Client: The target is the tail completion and sheath stabilizer protein from an uncultured Caudovirales phage.

Target sequence: MTIKQLISSHVAIMSANSMTYTFLHSETQFQNLMADEQLLPCVYLDMPMKYTPMIMSTGAFQKTYICVALFLFKSELDDNDTQQESIFVQAEAAQREFQISLENDVNNVRDLKVDTCVQVQNLFDTNMSGIMMPFTLRMINEDGVCL

Starting minibinder: SKKNKKRLKSTISFMFIRISSYYGGLEGLEKFLGKLDNMSEEELEEVEKEMRKEYKEFLREIRQ

Folding the sequences together gives this model.
């Protein structure tokens, strides 16, 4: 299982439990999102990612990824404070669901460390706002092969 | 305005986090965000302008 497949499965769980989220995971998709809001709300997984490989004494291969996820919602540039706060509340709930979902995946996730989350308002002067979550993720048996 | 400062800080923070997470990591993120909070709108506009130059080079570096 790749990191994209893992994150996609958790975004699907979030969508089944709350509101439907589009999963975006490439620079091209992010540029298209900036031009077309119809993909909101979304979870964007920033790519490319760096990873630290580890070969266990058993020969098992593990990776620790340095990741950034964004939980983006439609917002208008002229939204008032109450409207904007409602958007941040929704984005914070999405971030919390994502974190809990990954933490509960004990079969695929060895360790998850969330860094400081940041509110983003009308990113690049567009009609999208939300929460940016930097995190590190250690995956168990990513390739599923041990020789 | 307060809204414009928030938008500038958001875009600056996004670019900083993307670049930093790719090259080194996020040590000092809270200090960086604190510095942005103390800037005037004019100072934020200058930082955003300079950061966009670095961000363009970053995107060229990581292109496939």
């Amino acid at each position: 299982m790749t990191i994209k497949q893992l994150i996609s499965s958790h975004v699907a769980i979030m969508s089944a439990n709350s509101m439907t989220y589009t999963f975006l995971h490439s620079e091209t998709q992010f540029q298209n999102l900036m031009a077309d809001e119809q993909l909101l709300p979304c979870v964007y997984l920033d790519m490319p990612m760096k990873y630290t490989p580890m070969i266990m004494s058993t020969g098992a291969f593990q990776k620790t990824y340095i990741c950034v996820a964004l939980f983006l919602f439609k917002s208008e540039l002229d939204d008032n404070d109450t409207q904007q706060e409602s958007i941040f509340v929704q984005a914070e709930a999405a971030q919390r669901e994502f974190q809990i979902s990954l933490e509960n995946d004990v079969n695929n996730v060895r360790d998850l460390k969330v860094d400081t989350c940041v509110q983003v308002q009308n990113l690049f002067d567009t009609n999208m706002s939300g929460i940016m979550m930097p995190f590190t993720l250690r995956m168990i048996n990513e390739d599923g092969v041990c020789l | 305005s307060k809204k414009n400062k928030k938008r500038l800080k958001s875009t600056i923070s996004f670019m900083f986090i993307r670049i930093s997470s790719y090259y080194g990591g996020l040590e000092g993120l809270e200090k960086f965000l604190g510095k942005l909070d103390n800037m005037s709108e004019e100072e934020l506009e200058e930082v955003e302008k300079e950061m966009r130059k670095e961000y363009k080079e970053f995107l060229r570096e990581i292109r496939q």

Consultant: Every structure and binding outcome here is predicted by computation, not measured.

Client: I'm curious whether the binder changes K6N/S21K leave the target bound more firmly.

Consultant: Yes, more firmly, by prediction. S21 only grazed the target, whereas K21 lies along target I66, C67 and V68, forms a salt bridge with target D46 and hydrogen-bonds to the target's P48 backbone. Lysine's greasy stem and charged tip plausibly suit this mixed patch. N6 also gains a hydrogen bond to target Q121, so either change may contribute. This candidate becomes the incumbent.

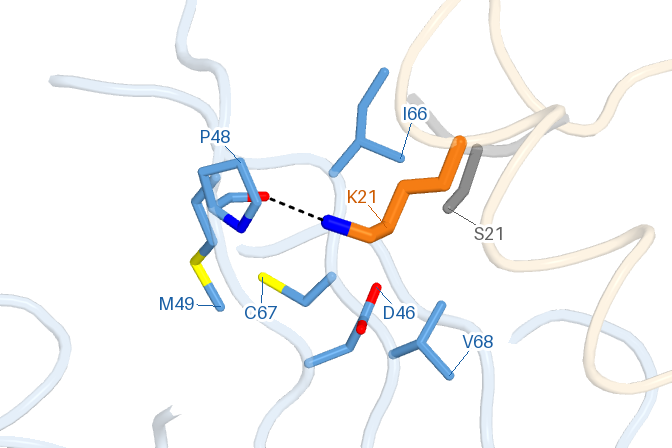
S21K beside target D46, P48, I66 and V68, with the old side chain gray, the new orange and target residues blue. Dashes in these pictures mark polar contacts in a single prediction; the text follows the consensus of the predictions, so the two can differ.

Client: Is T11W/R18V likely to gain or lose affinity against that incumbent?

Consultant: Likely to lose it. W11 gives up threonine's hydrogen bond to the target's F124 backbone, and V18 cannot replace arginine's salt bridges with target E27 and D46.

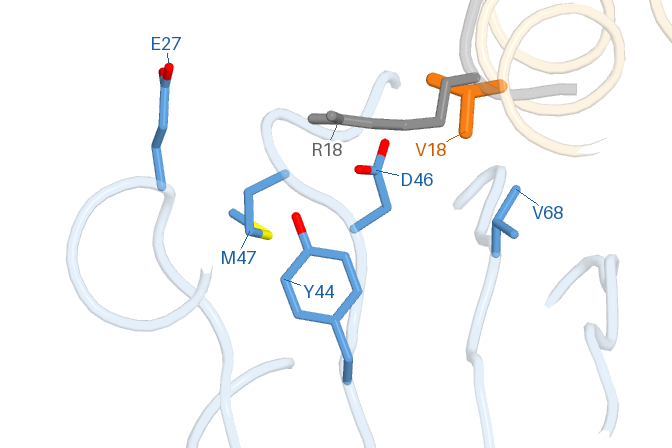
R18V near target E27, D46 and M47.

Client: Is binding lost with K21Y/L26S?

Consultant: Yes, predicted binding declines. Both new residues hydrogen-bond to target D115, but that apparently cannot repay the loss of K21's links to target D46 and P48.

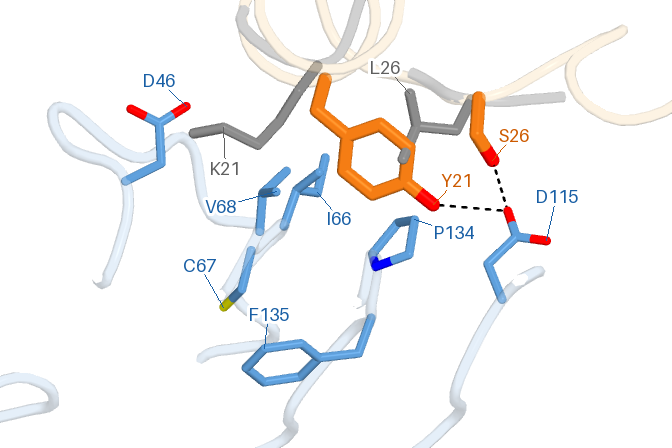
K21Y/L26S near target D46, I66, D115 and P134.

Client: Does F14A/R18G weaken the interaction?

Consultant: Yes, the modelled interaction weakens greatly. No reliable bound arrangement emerges, so the new contacts are unknown. The candidate removes both the ring that sat among target F30, L70, L123, F124 and M132 and the arginine that paired with the target's acids.

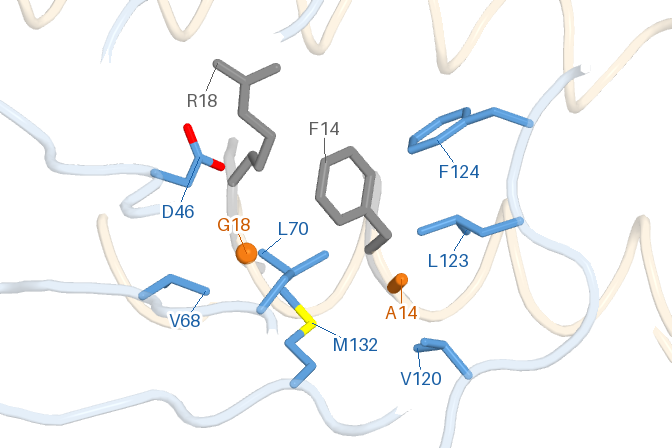
F14A/R18G with target D46, L70, F124 and M132.

Client: How does N6L/Y22D look for binding?

Consultant: Poor; predicted binding deteriorates. L6 touches target F88 and Q121 but lacks asparagine's hydrogen bond. D22 keeps the backbone bond to target K50 while losing tyrosine's contact with target P48.

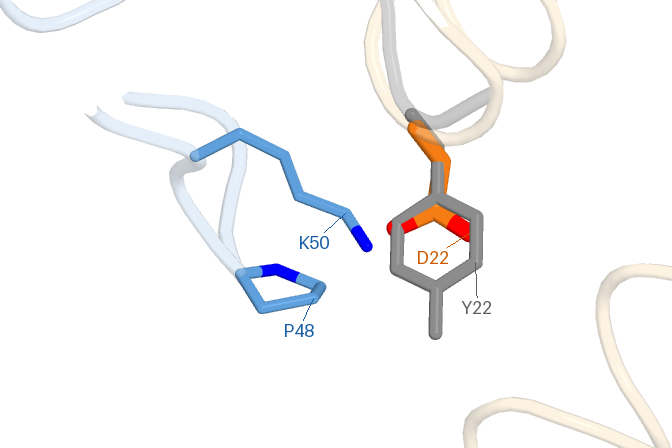
Y22D beside target P48 and K50.

Client: I'd appreciate your insight on whether T11N/I17A holds the target more firmly.

Consultant: Yes, a firmer hold is predicted. N11 engages target F124 as threonine did. A17 keeps target M132 but leaves target V68, while binder L26 picks up target D115 and F135. The smaller side chain may let the loop settle closer, though neither change is isolated. Both join the incumbent.

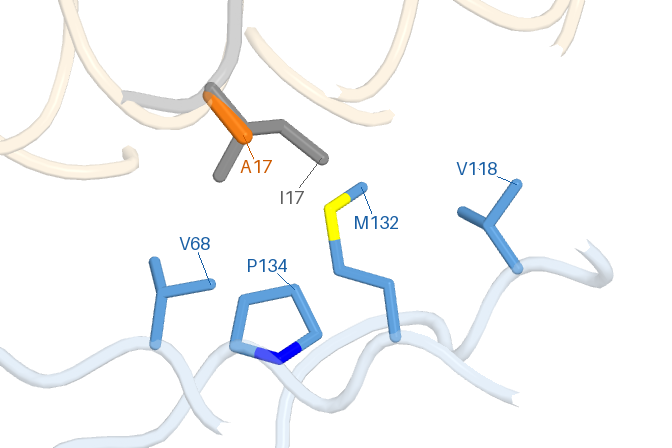
I17A near target V68, M132 and P134.

Client: Assess whether Y22W/L33N is likely to gain or lose affinity.

Consultant: Likely neither; predicted affinity holds. W22 adds contact with target M49, while N33 largely surrenders leucine's contact with target V118. These may cancel, and the incumbent stays.

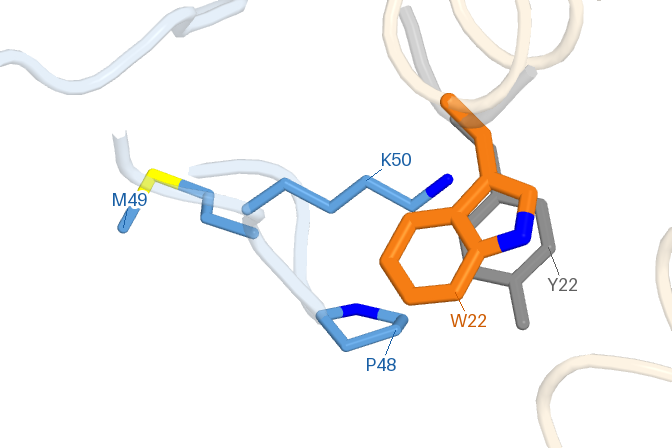
Y22W beside target P48, M49 and K50.

Client: Is binding lost with R7S/F14Y?

Consultant: Yes, it is expected to decline. S7 reduces the salt bridge with target D125 to a hydrogen bond. Y14 keeps phenylalanine's contacts and hydrogen-bonds to target D46, but burying its hydroxyl may carry a cost.

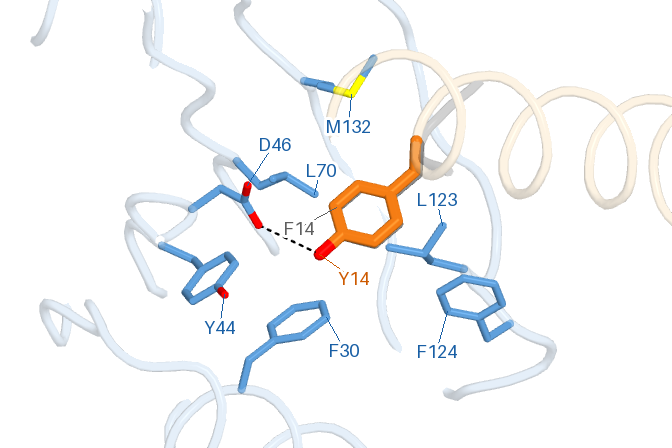
F14Y among target F30, D46, L70 and F124.

Client: Does F14V/M15F weaken the interaction?

Consultant: No, the computed interaction is essentially unaffected. V14 retains the hydrophobic cluster apart from target M132, and F15 adds target M34 while still touching target F124. The larger neighbour may compensate for the smaller valine. Neither change is kept.

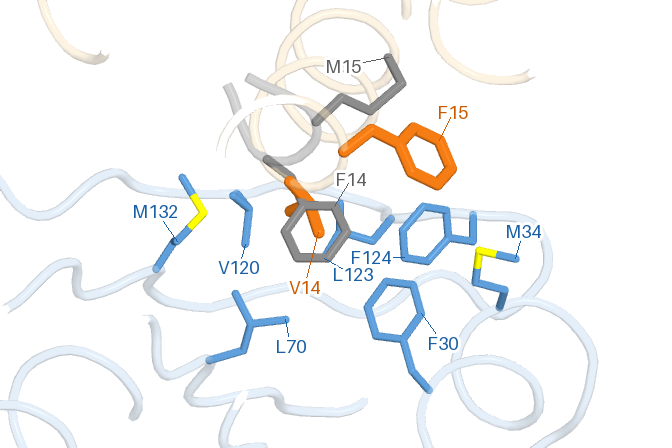
F14V/M15F among target F30, M34, F124 and M132.

Client: How does R7N/G25M look?

Consultant: Poor, with weaker predicted binding. N7 trades the salt bridge with target D125 for bonds to the target's Q121 and N122 backbone. M25 finds no lasting partner, and neighbouring L26 loses target D115 and F135, suggesting a disturbed loop.

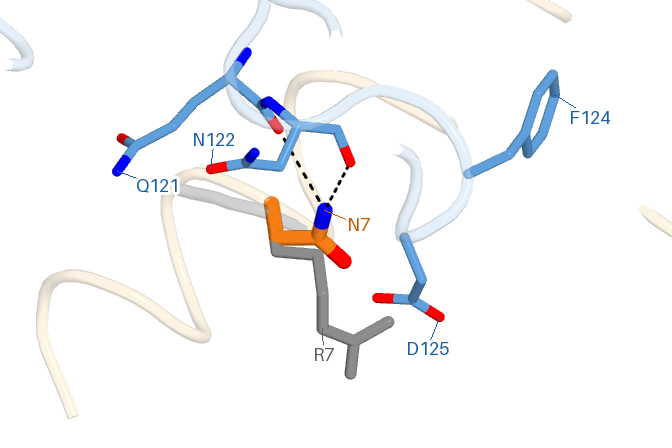
R7N near target Q121, N122 and D125.

Client: I wonder whether S10V/M15E leaves the target bound more firmly than the incumbent does.

Consultant: No, far less firmly in the prediction. V10 adds contact with target L123 but loses serine's hydrogen bond to the target's Q121 backbone. E15 still meets target F124, probably an uncomfortable place for a negative charge.

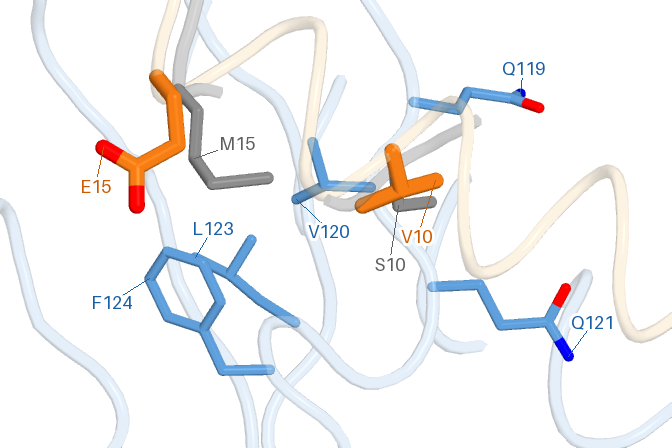
S10V/M15E near target V120, Q121, L123 and F124.

Client: Would F14P/G25A gain or lose affinity?

Consultant: It is likely to lose a great deal. P14 no longer reaches target F30, L70 or F124, and proline probably distorts the helix. A25 makes no stable contact, and L26 again loses target D115 and F135.

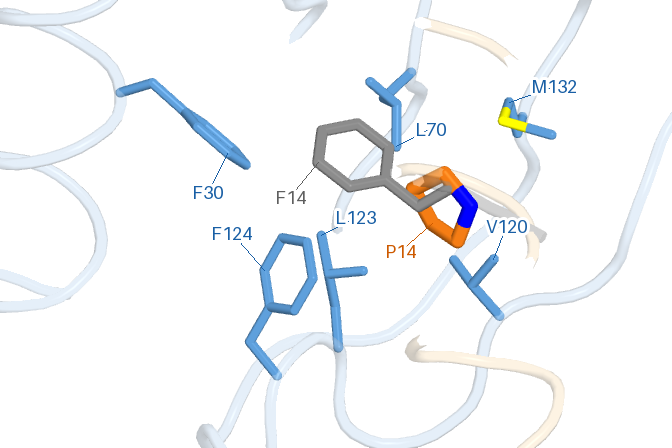
F14P among target F30, L70, F124 and M132.

Client: Is binding lost with R18H/L26M?

Consultant: Yes, predicted binding falls sharply. H18 hydrogen-bonds to target D46 but, being mostly neutral, replaces neither of arginine's salt bridges. M26 retains target P134 while losing target I66, D115 and F135.

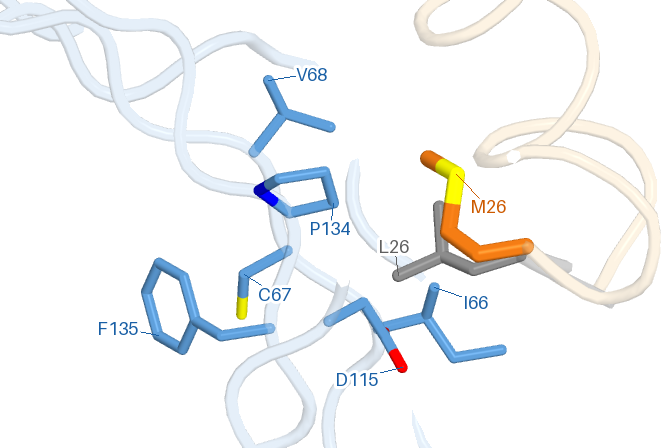
L26M near target I66, D115, P134 and F135.

Client: Does N11H/F14H weaken the interaction?

Consultant: Yes, severely, as modelled. H11 loses the backbone bond and packing at target F124, which binder M15 and Y55 also leave. H14 keeps most of phenylalanine's neighbours, but its polar ring probably suits them poorly.

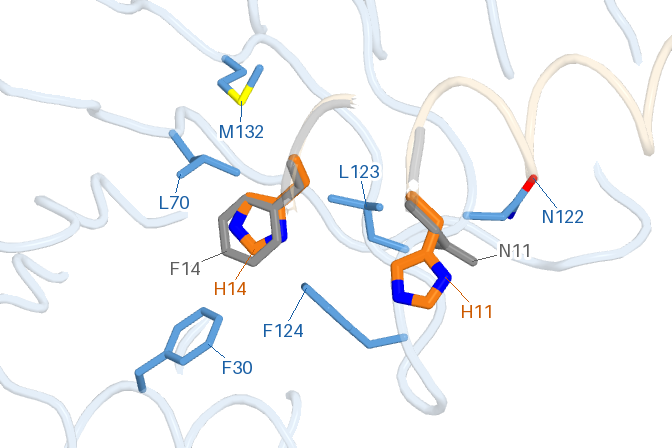
N11H/F14H near target F30, L70, L123 and F124.

Client: How does S10H/Y22Q look for binding?

Consultant: Very poor; predicted binding deteriorates steeply. H10 gains a bond to the target's Q119 backbone, but Q22 loses target K50, and binder K3, N6 and R18 lose hydrogen bonds. The bulkier histidine may displace the helix.

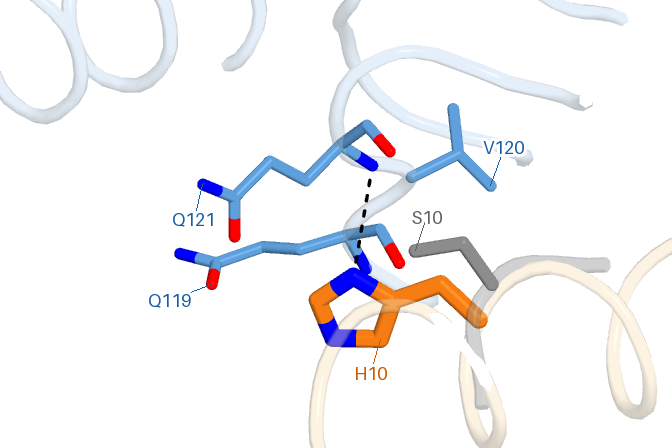
S10H beside target Q119, V120 and Q121.

Client: I'm curious whether L29Q/I62L gives a firmer hold.

Consultant: No, a looser one is predicted. Polar Q29 only skims the patch where leucine rested against target P134, and L62 loses isoleucine's contact with target P48. Reduced hydrophobic contact is a plausible cause.

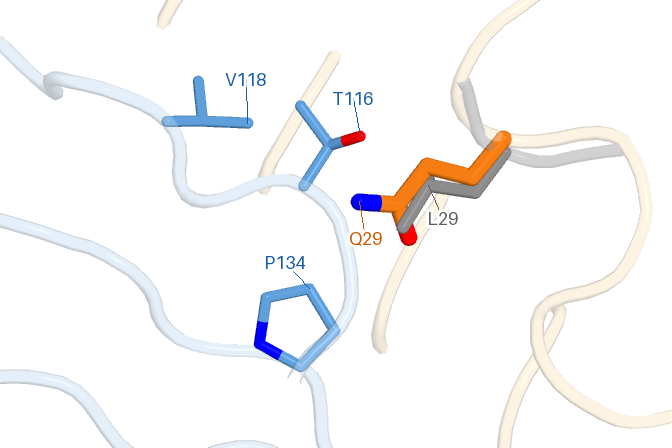
L29Q near target T116, V118 and P134.

Client: Assess whether R7N/N11D gains or loses affinity.

Consultant: Likely neither; affinity is expected to hold, and the incumbent stays. D11 preserves asparagine's backbone bond and packing at target F124. N7 loses the salt bridge with target D125, so that pairing seems dispensable, at least here.

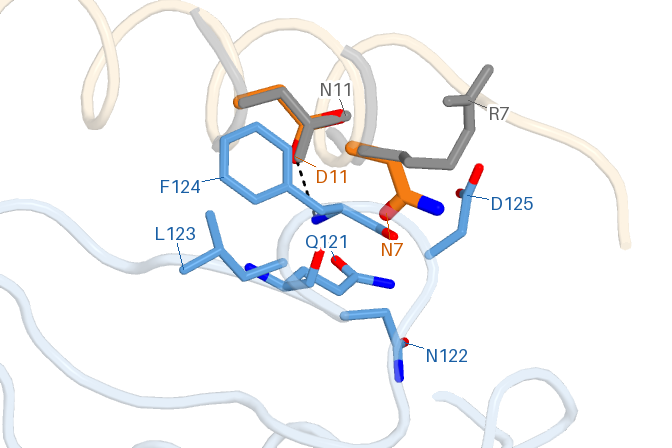
R7N/N11D near target Q121, F124 and D125.

Client: Is binding lost with R7A/G25F?

Consultant: Yes, computed binding declines. A7 cannot pair with target D125, F25 finds no consistent partner, and L26 loses target F135. Since the previous candidate tolerates losing R7, replacing the flexible loop glycine may be the problem.

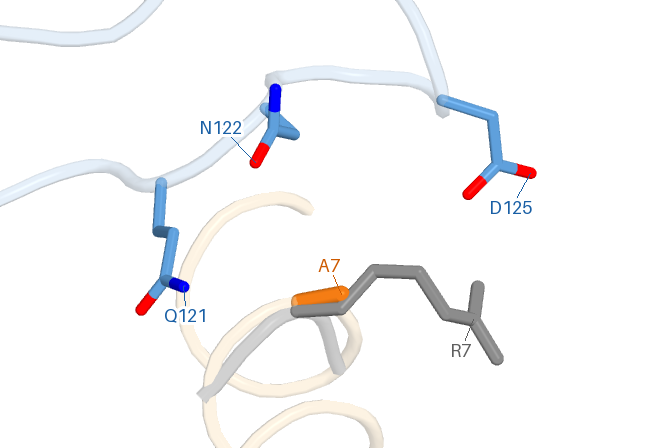
R7A near target Q121, N122 and D125.

Client: Does L29W/F58Y weaken the interaction?

Consultant: No, the predicted interaction tightens. Where leucine touched only target P134, W29 also covers target V118 and M132 and hydrogen-bonds to the target's T116 backbone. Tryptophan offers both a broad hydrophobic face and a donor. Y58 merely brushes the target, where phenylalanine had no regular contact, so W29 looks the likelier contributor, though it is not isolated. Both changes are kept.

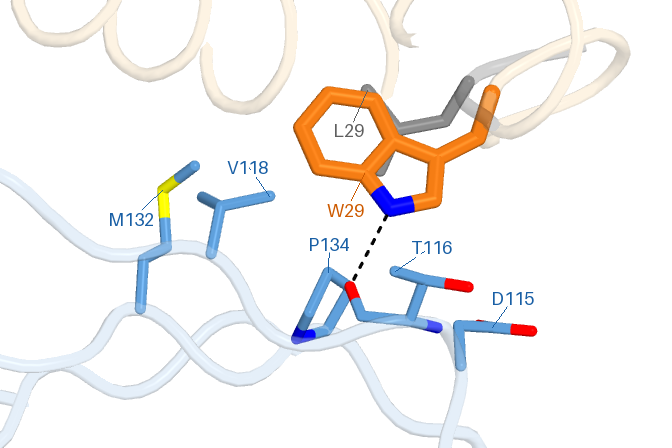
L29W near target T116, V118, M132 and P134.

Client: Which design is best overall?

Consultant: That candidate, carrying K6N/T11N/I17A/S21K/L29W/F58Y. It is predicted to bind far better than the start, with a confidently modelled interface.

Final sequence: SKKNKNRLKSNISFMFARISKYYGGLEGWEKFLGKLDNMSEEELEEVEKEMRKEYKEYLREIRQ

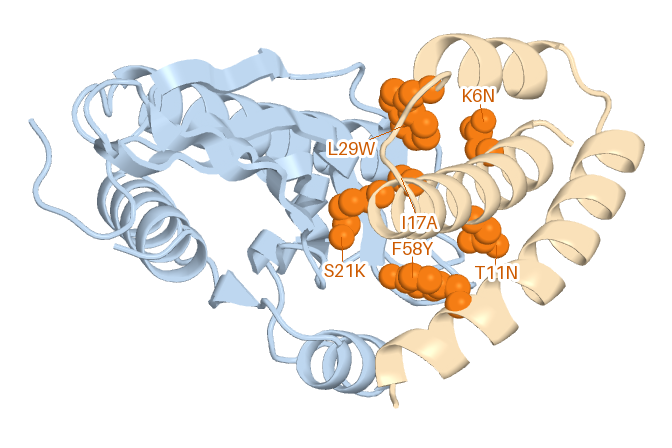
The final complex, with the target pale blue, the binder pale orange and side chains that differ from the start as orange spheres.

Client: What does this target want from a binder?

Consultant: The predictions favor a first helix with hydrophobic side chains at 14 and 15, facing the cluster around target F30, L70 and F124. Phenylalanine with methionine serves, as does valine with phenylalanine. Beside them, they favor long, positive R18 and K21 against the target's acidic E27 and D46.

They also favor small polar residues at 10 and 11 that bond to the target's Q121 and F124 backbone, and an aromatic at 22 against target P48. Alanine suffices at 17. Around target P134, the preferred combination is G25, L26 and a broad W29.

Candidates fare worse in the predictions when they put proline or a polar ring at 14, charge at 15 or bulk at 10, 11 or 25, or remove the positive charge at 18 or 21. Because the changes come in pairs, each of these single-position preferences remains an inference.